Q: Which surface of the target does this minibinder cover?

A: It lies across the target's helices and reaches the neighbouring strands and loops, a patch of exposed tyrosines, other nonpolar side chains and several charged groups.

Q: The target is a PadR N-terminal domain-containing transcription regulator from Bacillota, with this sequence: MARTQLQNLTEPMYYILLTLTKERHGYEIMQTIEKLTEGRVVVGPGTLYSLLSRFQEEEIIRRVSDEGRRKTYIITKLGTEILEGEINRLRQLISDGEGILKYGSISKEDDTTEDKREIKDGYKTRKSIFKRPDDDILF

The 87-residue binder starts as: SEEIKELQLEILDYALEIMEDNAIEDPKLIGLMIEFWQFANTGRYTDEELMRVANRILEQAKKHPVAPSMLRELKKMIEELRDLLAQ

This is the structural model for those sequences.
């Protein structure tokens, strides 16, 4: 899902998907999240309703209907890929943070990254004294 | 008891289904469902409190264009809850 990278998984979203790696009723989702997070994350019926509806519309989860009248939910393959992508993103965040805290302030690029190997322009064209304003935003 | 807790959770799931099937956006109904969920989750309630909230969920759902058959089923589940509590 191309736009998933844009702040898509809030904590409730993340935990809902985690609990739906097994087939569950709506109430089980809420109870499991509260237990798993020891109360740090509480997902009540209103938030659950909203997110289950959205996740079904986006095919991130699906509703499972049997002979019983009770609806359960389970994560889809797409939802699993999204969840795994989020876990990998979080691992990277942890790694970056631990690196900085261990060294105080670190620069990740070599101070001599000018060679960028071949992949990166063996040379950035040296800019003239005057710079275009196309890259000043971040700075 | 375990039977009572199971029925509480079934009532909550059915109310959730009613909201999903009818695209209901009703903060009062949501608040009642939260209160009812807390009863099931903690086990701390009197029979009177439980039945009051269950009946208010039904009455609040009736304010929306819910299929009569779904409202009858919800009412039936709440009546079962009352019967279990009376044992």
């Amino acid at each position: 899902m191309a736009r998933t990278q844009l702040q898509n998984l809030t904590e409730p979203m993340y935990y809902i998907l985690l609990t739906l790696t097994k087939e569950r009723h709506g109430y089980e989702i809420m109870q499991t999240i509260e237990k798993l997070t020891e109360g740090r994350v509480v997902v009540g019926p209103g938030t659950l309703y909203s997110l289950l509806s959205r996740f079904q519309e986006e095919e991130i989860i699906r509703r499972v209907s049997d002979e019983g009248r009770r609806k359960t939910y389970i994560i889809t393959k797409l939802g699993t890929e999204i969840l795994e992508g989020e876990i990998n993103r979080l691992r990277q965040l942890i790694s970056d943070g631990e690196g900085i805290l261990k060294y105080g302030s670190i620069s990740k690029e070599d101070d001599t990254t000018e060679d960028k190997r071949e992949i990166k322009d063996g040379y950035k064209t040296r800019k003239s004294i005057f710079k275009r304003p196309d890259d000043d935003i971040l700075f | 008891s375990e039977e009572i807790k199971e029925l509480q959770l079934e009532i909550l799931d059915y109310a959730l289904e009613i909201m999903e099937d009818n695209a209901i956006e009703d903060p009062k109904l949501i608040g009642l469902m939260i209160e009812f969920w807390q009863f099931a989750n903690t086990g701390r309630y009197t029979d009177e409190e439980l039945m009051r909230v269950a009946n208010r969920i039904l009455e609040q759902a009736k304010k929306h264009p819910v299929a009569p058959s779904m409202l009858r089923e919800l009412k039936k589940m709440i009546e079962e809850l009352r019967d279990l509590l009376a044992q």

How are its variants judged?

A: Each is compared with the parent, the best design so far. Structures and outcomes alike come from computation, with no laboratory measurement behind them.

Q: How would you categorise binder Asp13 to Arg: predicted to enhance affinity, reduce it or leave it alone?

A: Predicted to reduce it. Asp13, on helix 1, rests against target Tyr27, hydrogen-bonds to its backbone and forms a salt bridge with target Arg70. The variant has no reliable bound structure, but a positive charge beside Arg70 would plausibly be repelled.

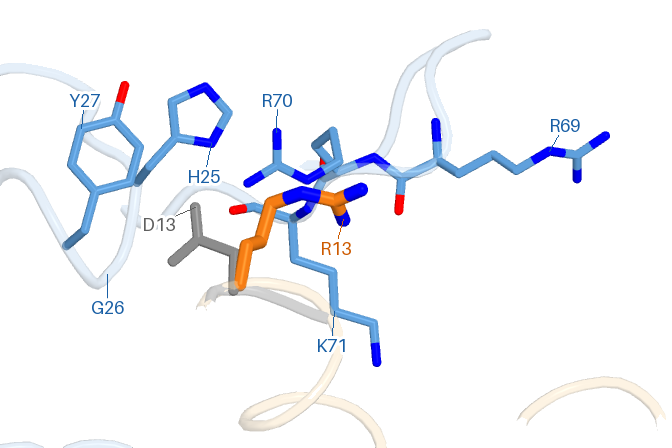
Binder Asp13 to Arg, overlaid on the parent's pose, with the old side chain gray, the new one orange and target residues, including Tyr27 and Arg70, blue. Throughout, dashed lines are the polar contacts of just the one model drawn; the text counts only contacts that most of the models share.

Q: With binder Met19 to Arg, is predicted binding tightened or loosened?

A: Loosened, by the look of it. Met19, on helix 1, lies against target Tyr49. The variant cannot be placed with confidence, so it is only an inference that a charged group suits this spot less than methionine does.

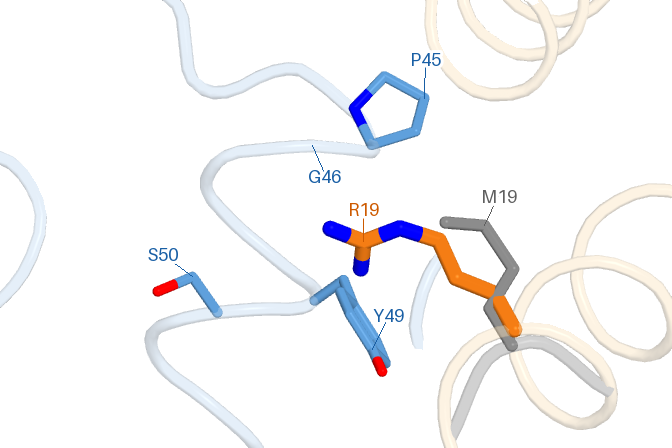
Binder Met19 to Arg, overlaid on the parent's pose near target Pro45 and Tyr49.

Q: If we change binder Asp13 to Tyr, do we expect to lose affinity?

A: Yes, predicted affinity falls. No dependable pose emerges, though a bulky, neutral ring could not replace aspartate's charge pairing with target Arg70.

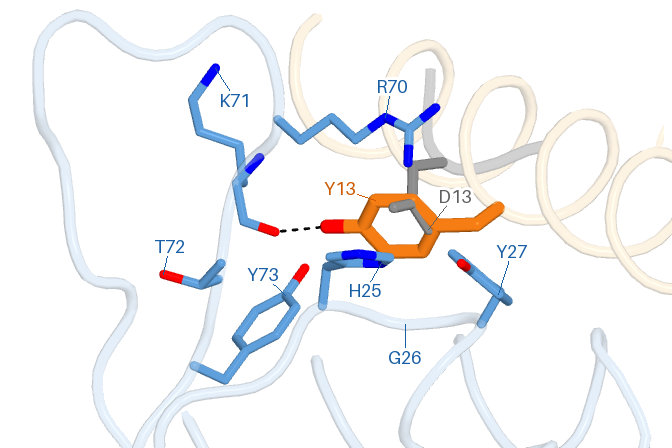
Binder Asp13 to Tyr, with target Tyr27, Arg70 and Lys71.

Q: Should binder Asn41 to Arg be considered a predicted gain-of-binding variant?

A: Yes, the computed gain is large, and it becomes the parent. Asn41, on helix 2, only grazes target Glu34, whereas the longer, positive arginine forms a salt bridge with it, the likely source of the gain. Elsewhere, binder Trp37 picks up target Val43, and binder Asp21 loses its bridge to target Lys71.

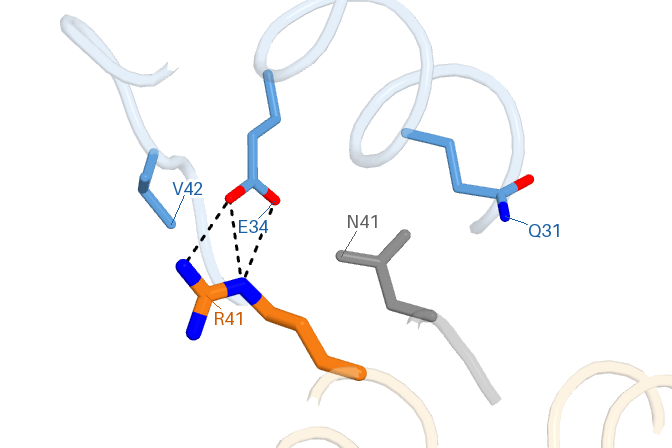
Binder Asn41 to Arg, with target Gln31, Glu34 and Val42.

Q: In which category does binder Asp13 to Met fall?

A: Strongly affinity-reducing, in the prediction. Methionine has neither the charge to pair with target Arg70 nor an oxygen on its side chain to engage the backbone of target Tyr27. That may be the cause, but the variant's placement is too uncertain to tell.

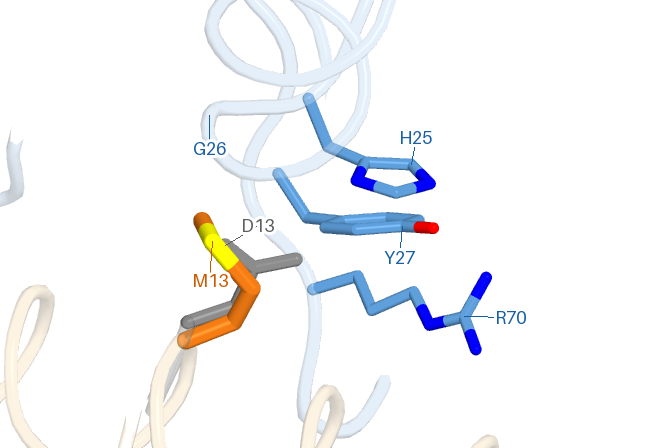
Binder Asp13 to Met, with target Gly26, Tyr27 and Arg70.

Q: Does binder Asp21 to Tyr tighten or loosen modelled binding?

A: It appears to loosen it greatly. Asp21, on helix 1, forms a salt bridge with target Arg63, while tyrosine finds no lasting partner. Binder Tyr14, Glu73 and Met77 gain contacts with target Arg69, which apparently cannot make up for the lost pair.

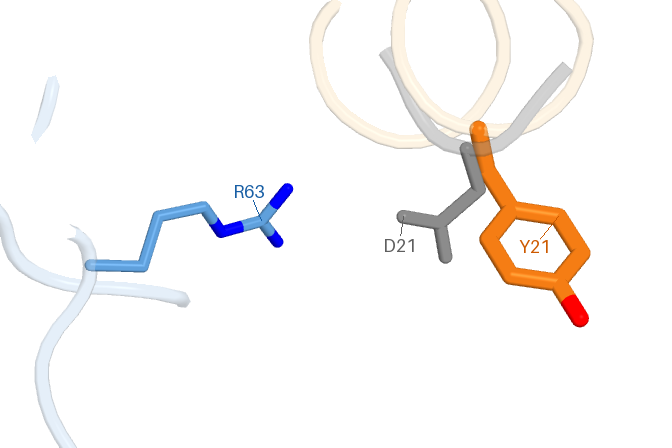
Binder Asp21 to Tyr, with target Arg63.

Q: Would binder Trp37 to Tyr cost us predicted affinity?

A: Yes, it is expected to fall sharply. Trp37, on helix 2, spreads over target Met30, Val42, Val43, Gly44 and Pro45. Tyrosine retains only Met30 and Pro45, suggesting that its smaller ring cannot span the patch.

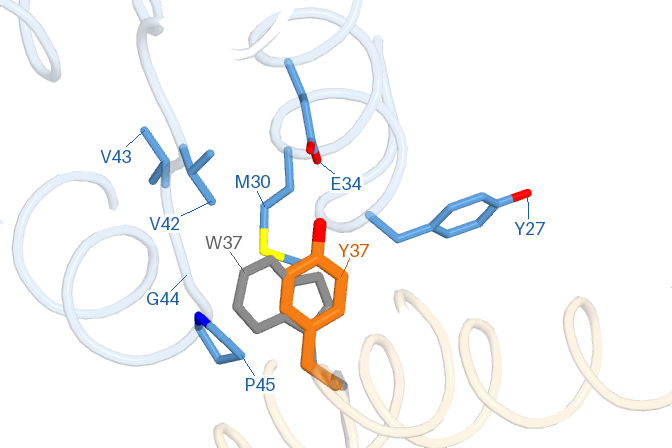
Binder Trp37 to Tyr, with target Met30 and Val42 through Pro45.

Q: Does binder Trp37 to Ile count as a computed gain in binding?

A: No, as a large computed loss. Isoleucine touches target Tyr27, Met30 and Pro45 but gives up the loop from Val42 to Gly44. New packing appears along binder helix 1, while binder Met19 loses a backbone hydrogen bond to target Tyr49. Being hydrophobic seems insufficient without tryptophan's broad face.

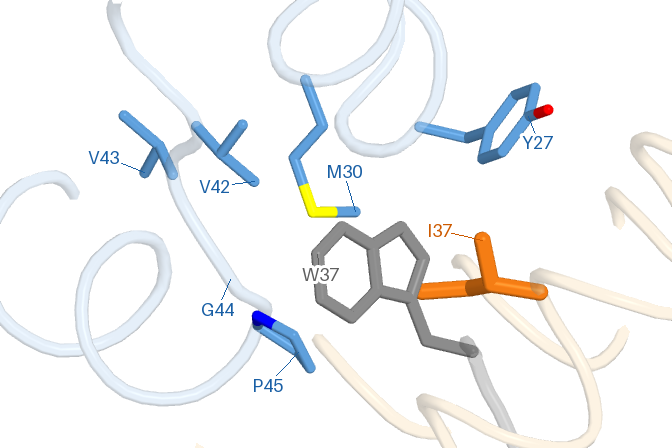
Binder Trp37 to Ile, with target Tyr27, Met30 and Pro45.

Q: How would you classify binder Trp37 to Val?

A: As strongly reducing predicted affinity. Of tryptophan's partners, the short valine reaches only target Pro45, probably leaving much of the patch uncovered. Binder Leu12 and Ala40 gain packing against target Tyr27, while binder Asp13 loses it.

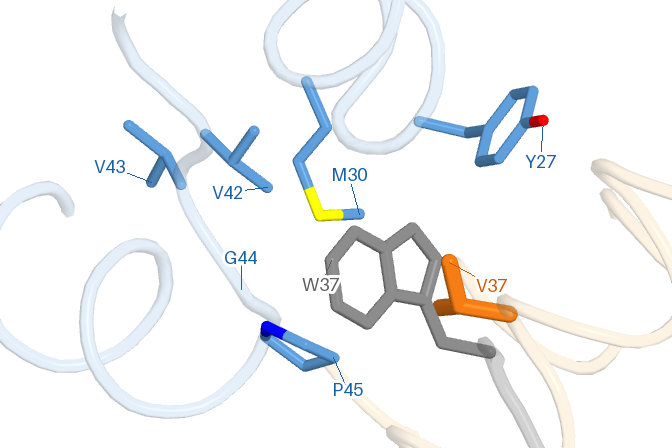
Binder Trp37 to Val, with target Met30, Val42 and Pro45.

Q: With binder Ile30 to Phe, is the modelled grip tighter or looser?

A: Much looser, it seems. Ile30, on helix 2, sits against target Gly46 and Tyr49. Packing against glycine brings a side chain close to the backbone, so a phenyl ring may not fit, though there is no trustworthy pose to confirm that.

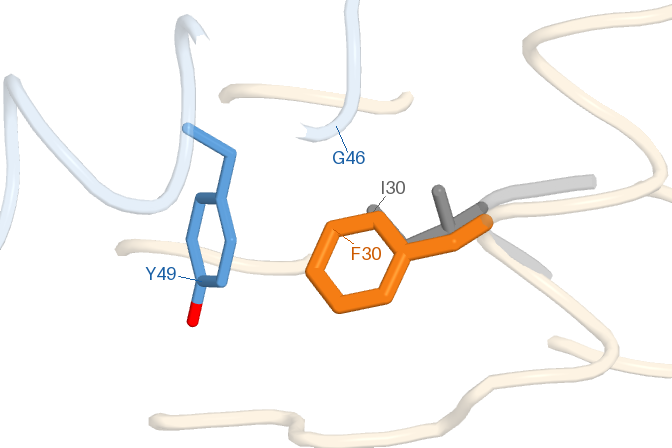
Binder Ile30 to Phe, with target Gly46 and Tyr49.

Q: If we mutate binder Asp13 to Gln, is affinity expected to drop?

A: Yes, the predicted drop is large. Glutamine still lies against target Tyr27 and hydrogen-bonds to the target backbone at Gly26, Tyr27 and Lys71, but the salt bridge and packing with Arg70 are gone. Since Arg, Tyr and Met also fare worse here, a short, negative side chain appears to matter more than extra hydrogen bonds.

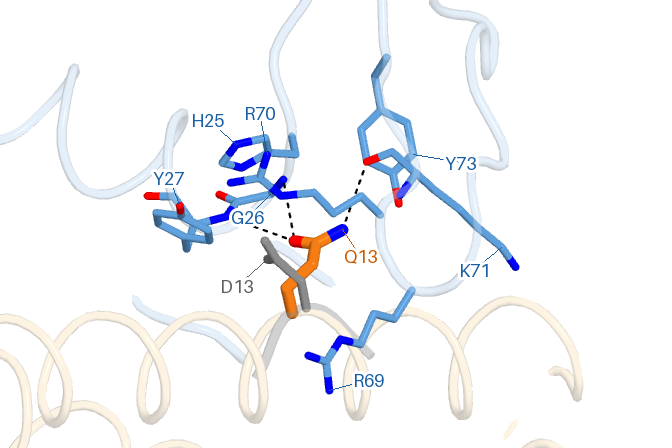
Binder Asp13 to Gln, with target Gly26, Tyr27, Arg70 and Lys71.

Q: Is binder Glu20 to Asp a gain-of-binding variant in the predictions?

A: No, it loses predicted binding. Glu20, on helix 1, presses against target Tyr49 and Tyr73, hydrogen-bonds to Gln56 and Tyr73, and pairs with Arg63. The shorter aspartate keeps Gln56 and Arg63 but loses the tyrosines, which suggests that charge alone is not enough here.

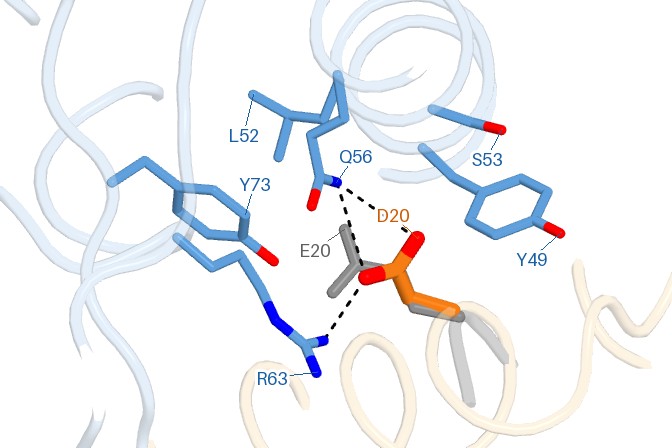
Binder Glu20 to Asp, with target Tyr49, Gln56, Arg63 and Tyr73.

Q: Which category fits binder Glu20 to Leu?

A: Affinity-enhancing, as modelled, and Leu20 joins Arg41 in the parent. Leucine gives up glutamate's polar bonds and nestles among target Tyr49, Leu52, Ser53 and Tyr73. Taken with the aspartate result, this suggests the site rewards nonpolar packing over charge. New contacts from binder Tyr14 and Glu73 to target Arg69 may contribute, although binder Met19 loses its backbone hydrogen bond to target Tyr49.

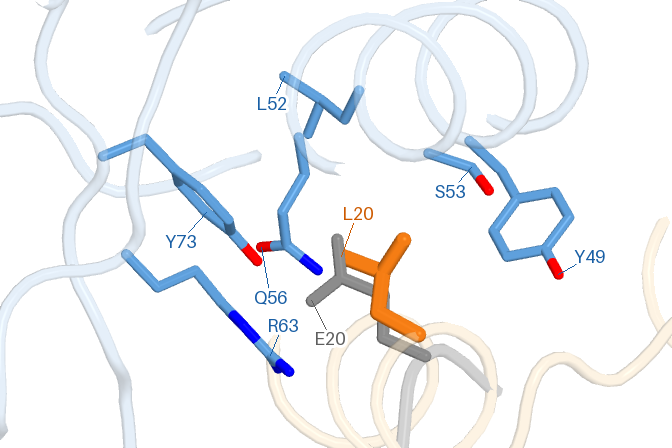
Binder Glu20 to Leu, with target Tyr49, Leu52, Ser53 and Tyr73.

Q: With binder Arg41 to Lys, is computed binding tightened or loosened?

A: Seemingly neither, so the parent keeps Arg41. Lysine also forms the salt bridge with target Glu34, consistent with either long, positive side chain serving here.

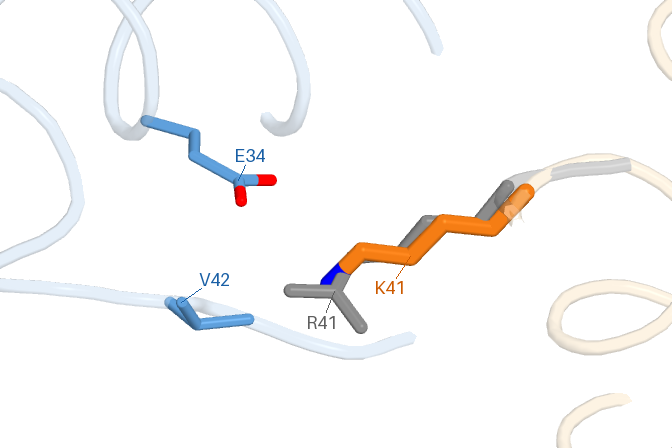
Binder Arg41 to Lys, with target Glu34 and Val42.

Q: Do we lose predicted affinity with binder Met33 to Lys?

A: Yes, the prediction falls steeply. Met33, on helix 2, rests on target Pro45, whereas lysine only brushes that proline and target Tyr27. A charged tip is probably a poor partner for proline's nonpolar ring, and contacts gained elsewhere do not compensate.

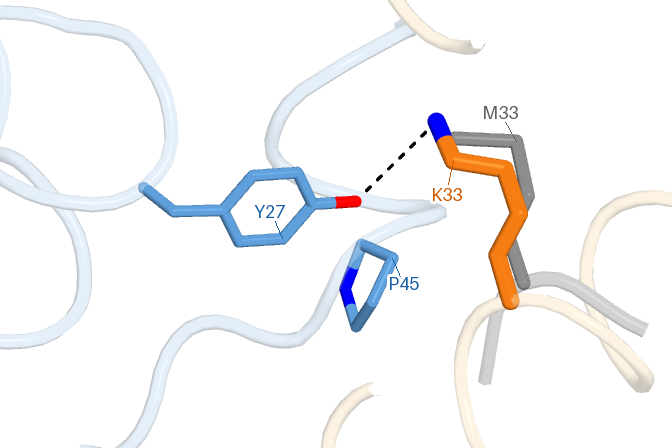
Binder Met33 to Lys, with target Tyr27 and Pro45.

Q: Should we expect binder Met19 to Trp to gain binding?

A: No, it is predicted to lose a great deal. Tryptophan keeps methionine's contact with target Tyr49 and adds Pro45 and Gly46, so the contacts do not explain the loss. Its rigid bulk may be hard to accommodate.

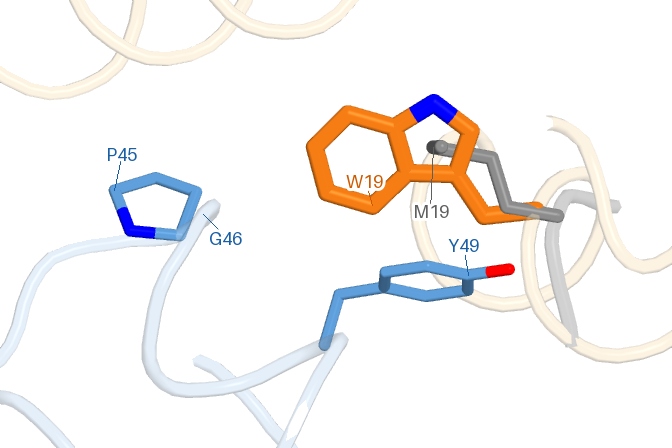
Binder Met19 to Trp, with target Pro45, Gly46 and Tyr49.

Q: How would you categorise binder Trp37 to Ser?

A: Affinity-reducing, by prediction. In this parent, tryptophan covers target Met30, Val42, Gly44 and Pro45, and the small, polar serine keeps just Pro45. Like Tyr, Ile and Val, it lets go of the target loop, a plausible common cause.

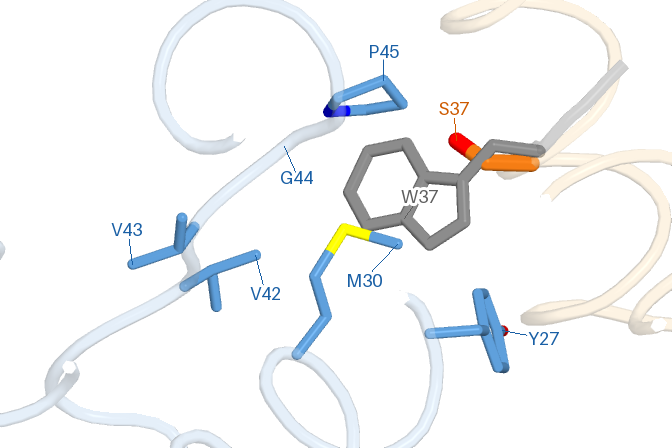
Binder Trp37 to Ser, with target Met30, Val42, Gly44 and Pro45.

Q: Does binder Leu9 to Lys tighten or loosen predicted binding?

A: It tightens it, by the look of it, and the mutation is kept. On helix 1, lysine lies against target Tyr27, as leucine does. Binder Ala40 now meets that tyrosine too, and binder Met19 regains its backbone hydrogen bond to target Tyr49. Lysine's carbon chain can cover a ring while its charge stays in water, but its own contacts do not explain the gain.

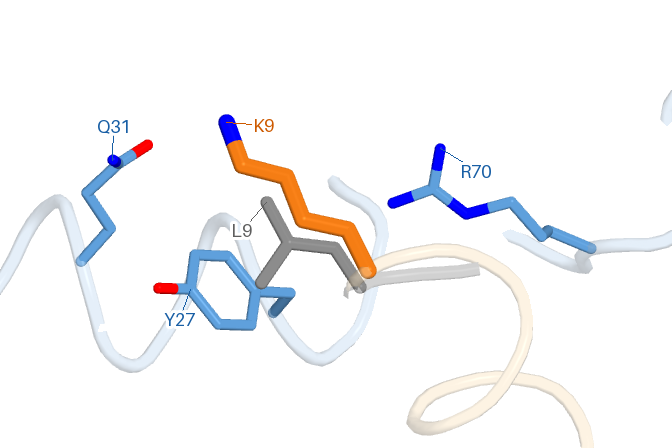
Binder Leu9 to Lys, with target Tyr27, Gln31 and Arg70.

Q: Which design comes out best overall?

A: The one combining Asn41 to Arg, Glu20 to Leu and Leu9 to Lys: SEEIKELQKEILDYALEIMLDNAIEDPKLIGLMIEFWQFARTGRYTDEELMRVANRILEQAKKHPVAPSMLRELKKMIEELRDLLAQ

It is predicted to bind far better than the starting design, and its interface is modelled with confidence.

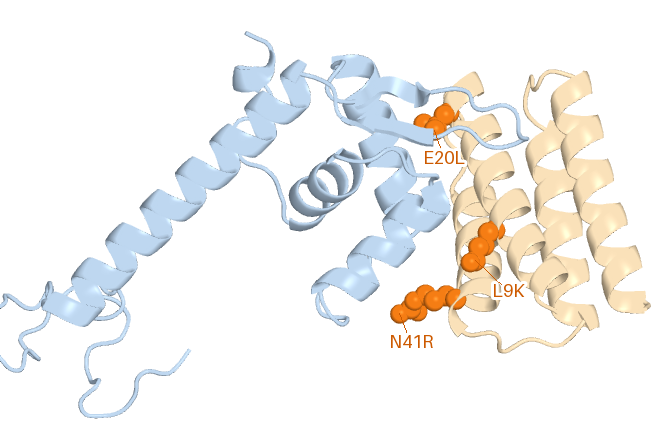
The whole final complex, with the target pale blue, the binder pale orange and binder Lys9, Leu20 and Arg41 as orange spheres.

Q: What does this target want from a binder?

A: The predictions favor close nonpolar packing supported by well-placed charges. On binder helix 1, that means aspartate at 13 for target Arg70 and the Tyr27 backbone, aspartate at 21 for target Arg63, and leucine at 20 against target Tyr49 and Tyr73. Methionine suits binder position 19, and lysine is preferred to leucine at 9, for less clear reasons.

On binder helix 2, they favor tryptophan at 37 across target Met30 and the stretch from Val42 to Pro45, methionine at 33 on target Pro45, and isoleucine at 30 by target Gly46. Binder position 41 does best with arginine or lysine reaching target Glu34.

They disfavor removing the binder's negative charge at 13 or 21, shrinking Trp37, using a short acid at 20, placing positive charge at 19 or 33, and adding bulky rings at 19 or 30.